# Mutating a nanobody against a PIN domain protein

The target is a PIN domain-containing protein from Methanobacteriaceae.

Target sequence: MIFIDASFIIALVLEKDEFHEKAVKLLSNIMTEDKIITMPMVVETINLIGSCNGGKVGVKIYEYIKDNYTIINYDKLLDESIIHFLKYDGTLSLADSTAVNVMKNQGISEIYSFDSDFDKVDGIIRVH

Starting nanobody, numbered sequentially along the chain: EVQLVESGGGLVQAGGSLRLSCVASGITDMSRTMAWYRQPPGNERDWVATIDTVFILYADSVKGRFTVSRDNAKNTLYLQMNSLEPEDTATYYCWDSKRKIWGQGTLVTVSS

Modelled complex:
Amino acid sequence: MIFIDASFIIALVLEKDEFHEKAVKLLSNIMTEDKIITMPMVVETINLIGSCNGGKVGVKIYEYIKDNYTIINYDKLLDESIIHFLKYDGTLSLADSTAVNVMKNQGISEIYSFDSDFDKVDGIIRVH
Amino acid sequence: EVQLVESGGGLVQAGGSLRLSCVASGITDMSRTMAWYRQPPGNERDWVATIDTVFILYADSVKGRFTVSRDNAKNTLYLQMNSLEPEDTATYYCWDSKRKIWGQGTLVTVSS
Repeated sequence: MIFIDASFIIALVLEKDEFHEKAVKLLSNIMTEDKIITMPMVVETINLIGSCNGGKVGVKIYEYIKDNYTIINYDKLLDESIIHFLKYDGTLSLADSTAVNVMKNQGISEIYSFDSDFDKVDGIIRVH
Repeated sequence: EVQLVESGGGLVQAGGSLRLSCVASGITDMSRTMAWYRQPPGNERDWVATIDTVFILYADSVKGRFTVSRDNAKNTLYLQMNSLEPEDTATYYCWDSKRKIWGQGTLVTVSS
């Protein structure tokens, strides 16, 4: 199991993203892995793609995520995650804090992300 | 029963071409995200190409030589392989990403 950040998906699906080629190379290592993402991070991803590329593209990327990723969502997710948001004084967004929460609860050590803000989190290895 | 069956493999000379097919049976539609992999003799399975409704991606080693495509009416995934090289020798597998199932594989042998 590996965790996938919004920045990785955005880089993968947008050819003009500065990290696109890195994301494609990393994809070869993880295609058949169980890829975890939280619902708040899916929302963030789709909002950004939709605003940049239009709603039709946003819907298609949402369907891609549904087919290729395990989306974590449960009633107490934000209540649990707010602790990490506070610990890092909001320098991780609440959506990013849901990733930290799920990774710690499920023993996931690797996050595929181009967001260096995850480097400050103990017990997490950012793959970029 | 959902099955993926590859075909079109065989022996070909270096510089030659082959077209592989992967037919899905037991379902009406392949997943929107499908991929090709290959396993060289004595090695691990390597990613070759991925096709989705919003992108097509290739491994660096095959980019410009291989083309992935699909025909949804025939429930079939294709891999057109041009300018084949001896290092392309492998068993080629298709992968249905949503269902997480592999095909049985088709052997491609490229001779010098």

All structures and binding outcomes here are computed predictions, with no measurements behind them.

## 1. V54I, F55Y and S97H

The starting design is our first incumbent, the one to beat. In its CDR2 loop, V54 rests against target K60 and I61, and F55 against target V13 and Y64. In CDR3, S97 hydrogen-bonds to target N68.

With V54I, F55Y and S97H present, predicted binding appears diminished. The candidate has no reliable pose to inspect, but each mutation adds bulk, so crowding is plausible.

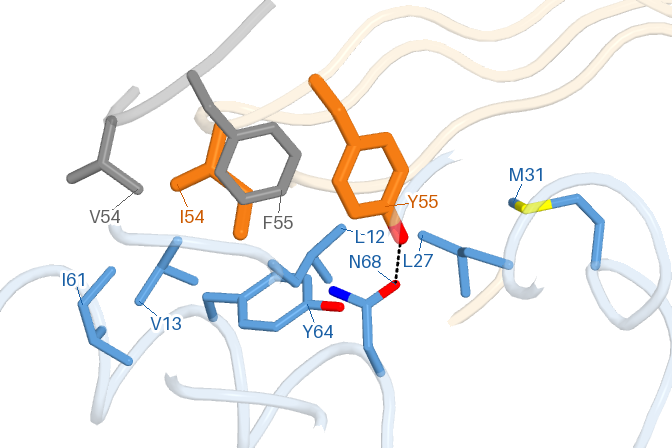
V54I and F55Y, with old side chains in gray, new ones in orange, and target residues including V13, I61 and Y64 in blue. Only one of the repeated predictions is pictured each time, with dashes for its possible hydrogen bonds; a bond that most other predictions lack is treated as absent in the text.

## 2. K98H

K98, in the binder's CDR3, forms a salt bridge with target D67.

The K98H variant is predicted to lose affinity. Its placement is uncertain, but histidine, shorter and mostly neutral, probably cannot replace that charge pair.

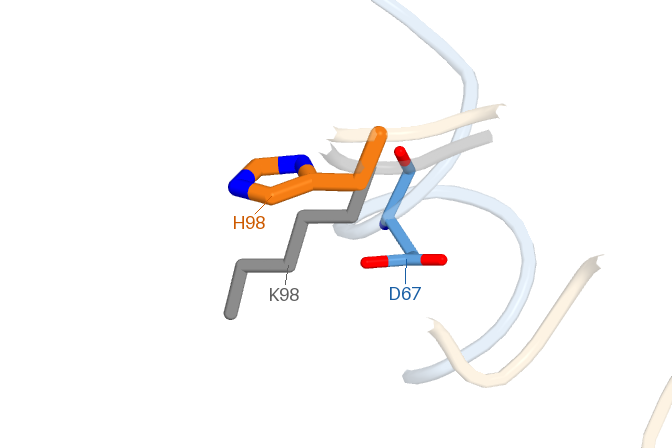
K98H beside target D67.

## 3. F55M, L57Y and Y58V

Along CDR2, F55 contacts target V13 and Y64, L57 meets target L12 and V24, and Y58 only grazes that same valine.

The computed verdict is greatly reduced binding. No clear pose emerges. Tyrosine's hydroxyl may suit the greasy patch under position 57 poorly, though any of the mutations could be responsible.

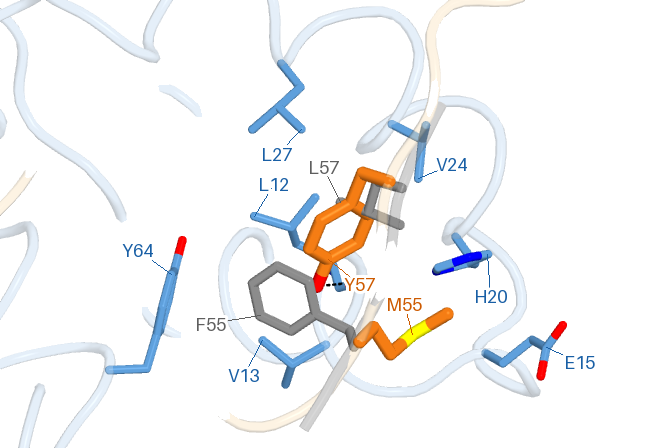
L57Y and F55M near target L12, V13, V24 and Y64.

## 4. T50P, L57Q and Y58S

CDR2's T50 lies against target M31, while L57 and, marginally, Y58 reach the patch around target V24.

The thing to know about this trio is that it sharply weakens the modelled interaction. The new contacts are unresolved, but proline could distort the strand, and glutamine would bring a polar group to a hydrophobic surface.

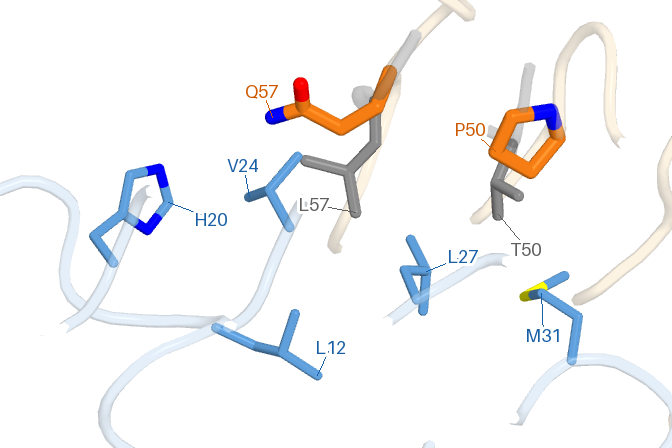
L57Q and T50P with target L12, V24, L27 and M31.

## 5. R32T, T50R and D52N

R32, in CDR1, makes a salt bridge with target E63. In CDR2, T50 touches target M31 and D52 brushes target Y64.

This binder is a much weaker predicted hit than the incumbent and cannot be placed reliably. Removing a partnered arginine and adding another beside a hydrophobic methionine could both be costly.

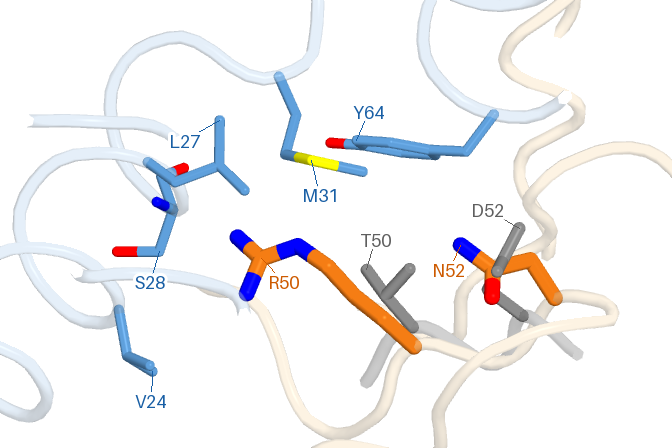
T50R and D52N near target L27, M31 and Y64.

## 6. D52L

Here binder D52, in only glancing contact with target Y64, changes alone.

In the presence of D52L, computed binding falls steeply. There is no dependable pose, and so faint an original contact doesn't explain the loss. The aspartate may help shape CDR2.

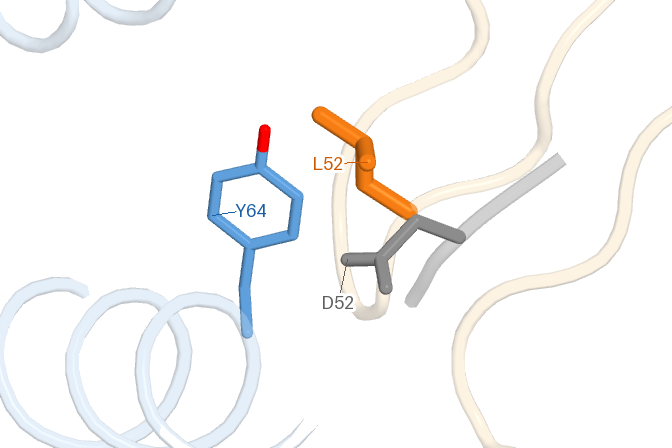
D52L beside target Y64.

## 7. L57D

Binder L57 nestles against target L12 and V24.

The L57D variant loses predicted affinity. Its binding geometry is unclear, but pressing a carboxylate against these hydrocarbon side chains would strip away its water with little in return.

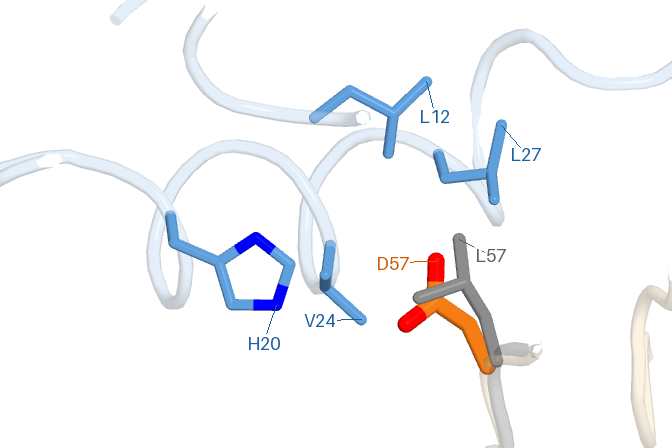
L57D among target L12, H20, V24 and L27.

## 8. F55L, L57M and S97F

Binder F55 and L57 together cover target L12, V13, V24 and Y64, while S97 bonds to target N68.

The verdict is a large drop in expected binding, with no trustworthy pose. Phenylalanine cannot make serine's side-chain hydrogen bond, which may matter, although the CDR2 swaps could also spoil the fit.

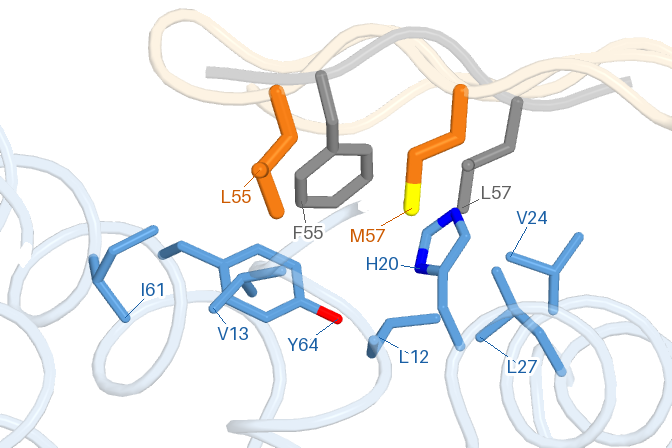
L57M and F55L near target L12, V13, V24 and Y64.

## 9. R32Y, D52Y and S97N

These mutations span the binder's loops: R32 pairs with target E63, D52 skims target Y64, and S97 bonds to target N68.

The point to take away is that they weaken the predicted interaction. The complex is poorly defined, leaving the loss of arginine's charge as one suspect among several.

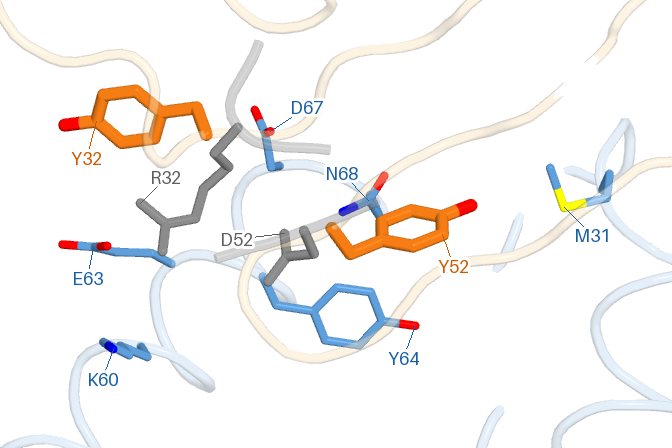
D52Y and R32Y with target E63, Y64 and D67.

## 10. R32H, F55Y and K98T

Binder R32 and K98 pair with target E63 and D67 respectively, and F55 leans on target V13 and Y64.

The binder with these mutations is modelled as a far weaker hit than the incumbent. It finds no convincing pose, perhaps because it gives up positive charges facing an acidic stretch of helix.

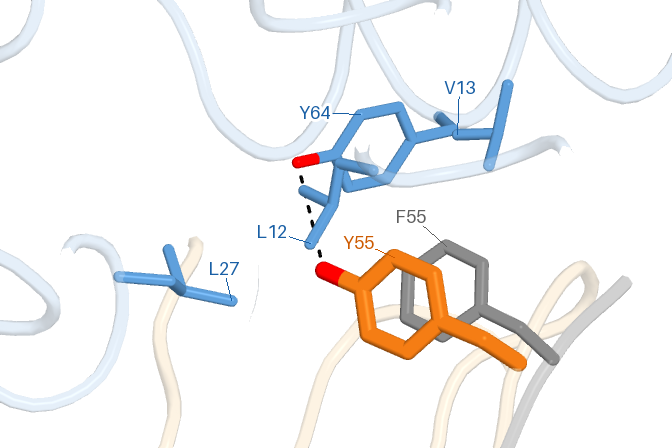
F55Y among target L12, V13, L27 and Y64.

## 11. R32F, D52I and K98S

Binder R32 and K98, the partners of target E63 and D67, now change along with D52, at the edge of target Y64.

With these mutations, modelled binding appears diminished, and the starting design remains the incumbent. The contacts cannot be read, but neither phenylalanine nor serine can form a salt bridge, a likely handicap.

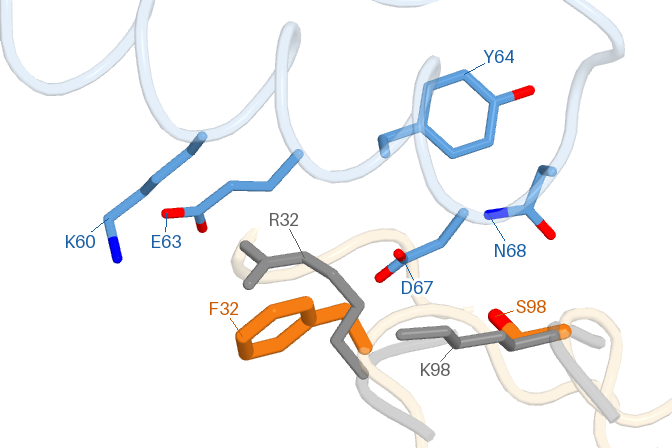
R32F and K98S near target E63 and D67.

## 12. F55M, L57F and K100R

Binder F55 sits on target V13 and Y64, and L57 on target L12 and V24. K100, in CDR3, has no steady partner.

This variant gains predicted affinity and becomes the incumbent, carrying all three mutations forward.

M55 keeps the old contacts and adds target I61, F57 extends its patch to target L27, and R100 just brushes target D67. Elsewhere, binder Y37 gains a hydrogen bond to the backbone of target M31, D52 settles against target Y64, and W47 shifts from target V24 to L27. Binder T50 and W95 lose their packing against target M31 and T32 respectively.

Broader hydrophobic coverage probably helps, though no mutation can be credited alone. F55M also appears in candidate 3, so its company evidently matters.

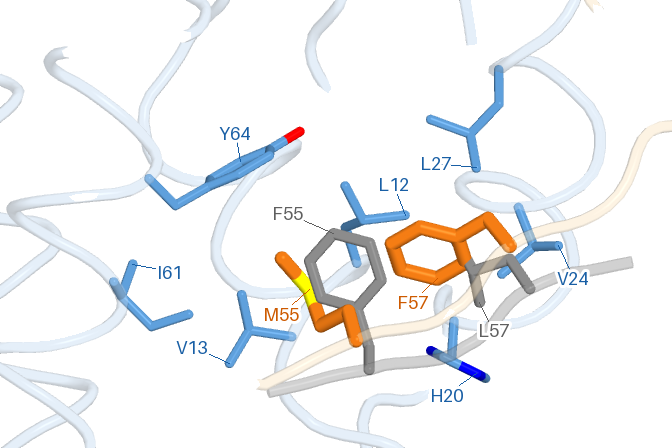
L57F and F55M with target L12, V13, V24, L27, I61 and Y64.

## 13. R32H, D52Q and R100H

In the new incumbent, R32 pairs with target E63, D52 rests on target Y64, and R100 grazes target D67.

The computed verdict is much poorer binding. With the pose in doubt, a lost salt bridge and a disturbed CDR2 are both possible causes.

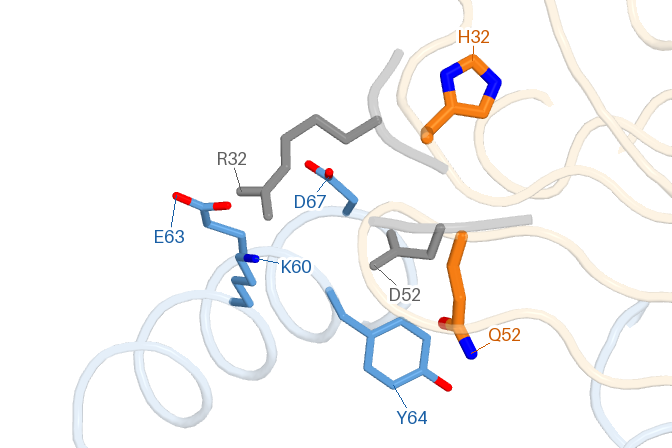
R32H and D52Q near target E63, Y64 and D67.

## 14. T33Y, M55L and F57A

T33, in CDR1, hydrogen-bonds to target N68. Binder M55 contacts target V13, I61 and Y64, and F57 covers target L12, V24 and L27.

The thing to know here is that the predicted interaction weakens severely. No firm pose results. Alanine probably leaves the hydrophobic patch uncovered, and tyrosine may be too large to stand in for threonine.

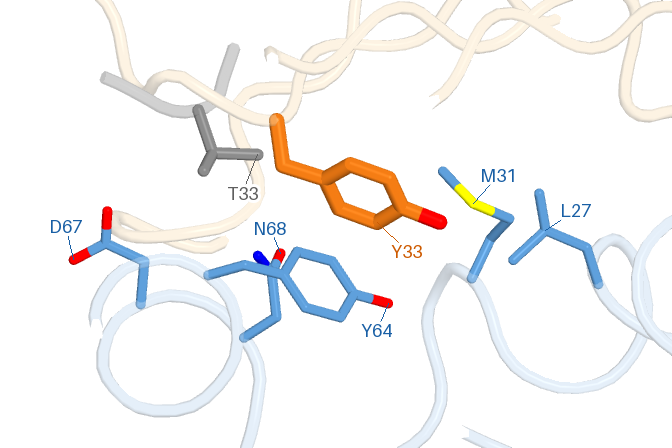
T33Y beside target M31, Y64, D67 and N68.

## 15. S97T

Binder S97 hydrogen-bonds to target N68. Threonine retains a hydroxyl and adds a methyl group.

The binder with S97T is a far weaker predicted hit than the incumbent.

Yet the bond to target N68 survives. Binder T50 and W95 regain their packing, and R100 bonds to the backbone of target T32, while Y37 loses its bond to target M31. These contacts don't explain so large a drop, though the extra methyl may strain CDR3.

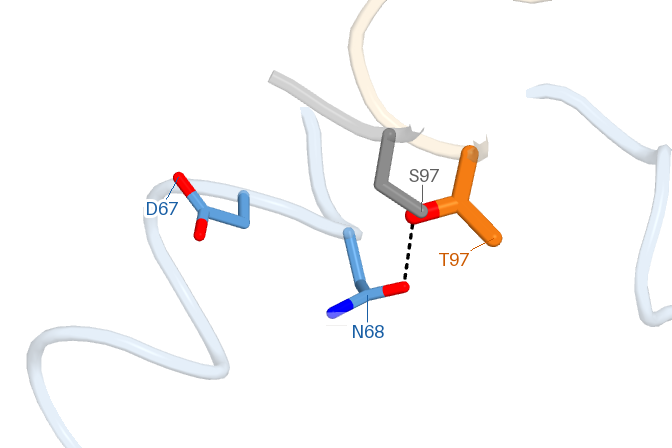
S97T beside target D67 and N68.

## 16. R32Y

Binder R32, the salt-bridge partner of target E63, now changes by itself.

In the presence of R32Y, predicted binding appears greatly diminished. Although no reliable pose is available, this isolated mutation suggests that arginine's charge and reach matter, in line with every other candidate that replaces it.

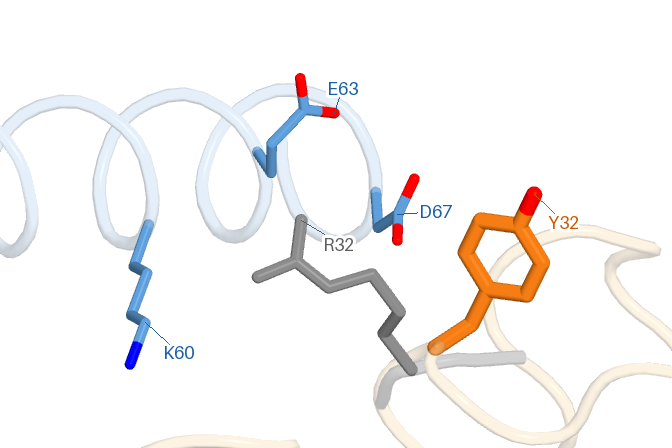
R32Y laid onto the incumbent's pose, with target K60, E63 and D67.

## 17. T50M

The incumbent's T50, in CDR2, scarcely reaches target M31.

The T50M variant gains a great deal of predicted affinity and becomes the incumbent.

M50 now packs against target M31. Binder R32 adds a salt bridge to target D67, F57 reaches target H20, and framework D60 pairs with target K25, although Y37 loses its hydrogen bond to the target backbone. Long, flexible and nonpolar, methionine probably fills a gap without proline's backbone constraint or arginine's charge.

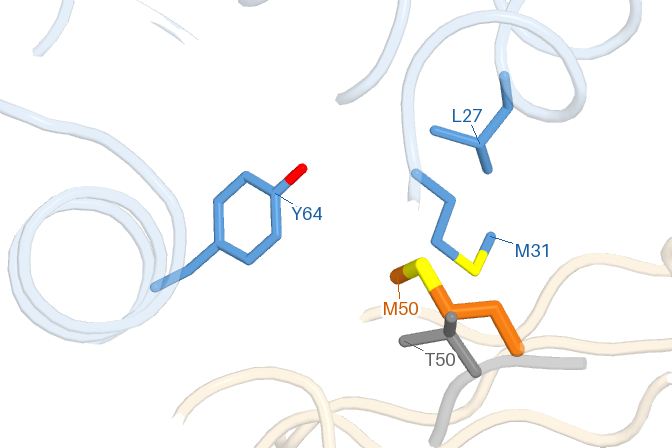
T50M with target L27, M31 and Y64.

## What this target wants

The best design carries T50M, F55M, L57F and K100R. It has a confidently modelled interface and is predicted to bind far better than the start.

Final sequence: EVQLVESGGGLVQAGGSLRLSCVASGITDMSRTMAWYRQPPGNERDWVAMIDTVMIFYADSVKGRFTVSRDNAKNTLYLQMNSLEPEDTATYYCWDSKRRIWGQGTLVTVSS

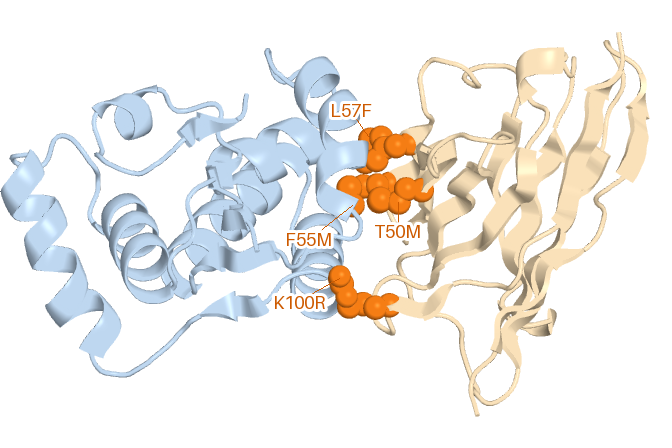
The final complex, with the target in pale blue, the binder in pale orange and the mutated side chains as orange spheres.

The predictions favor large nonpolar side chains in CDR2: M50 against target M31, M55 against target I61 and Y64, and F57 across target L12, H20, V24 and L27. Only the benefit of M50 is shown in isolation. Binder V54 and the framework aromatics Y37, W47, W95 and W102 extend the packing.

Around that core, they favor complementary charges: binder R32 and K98 facing target E63 and D67, with binder D60 and K63 pairing with target K25 and E21. The binder's small hydroxyl residues T33 and S97 suit target N68. Binder R100 bonds to the backbone of target T32 and E33 but lies near the like charge of target K35, so its own value is uncertain.

The predictions argue against removing the binder's positive charge at 32 or 98, or putting an acid at 57. They also disfavor leucine at 52 and even threonine at 97, where a light contact or a conservative swap might make a mutation look safe.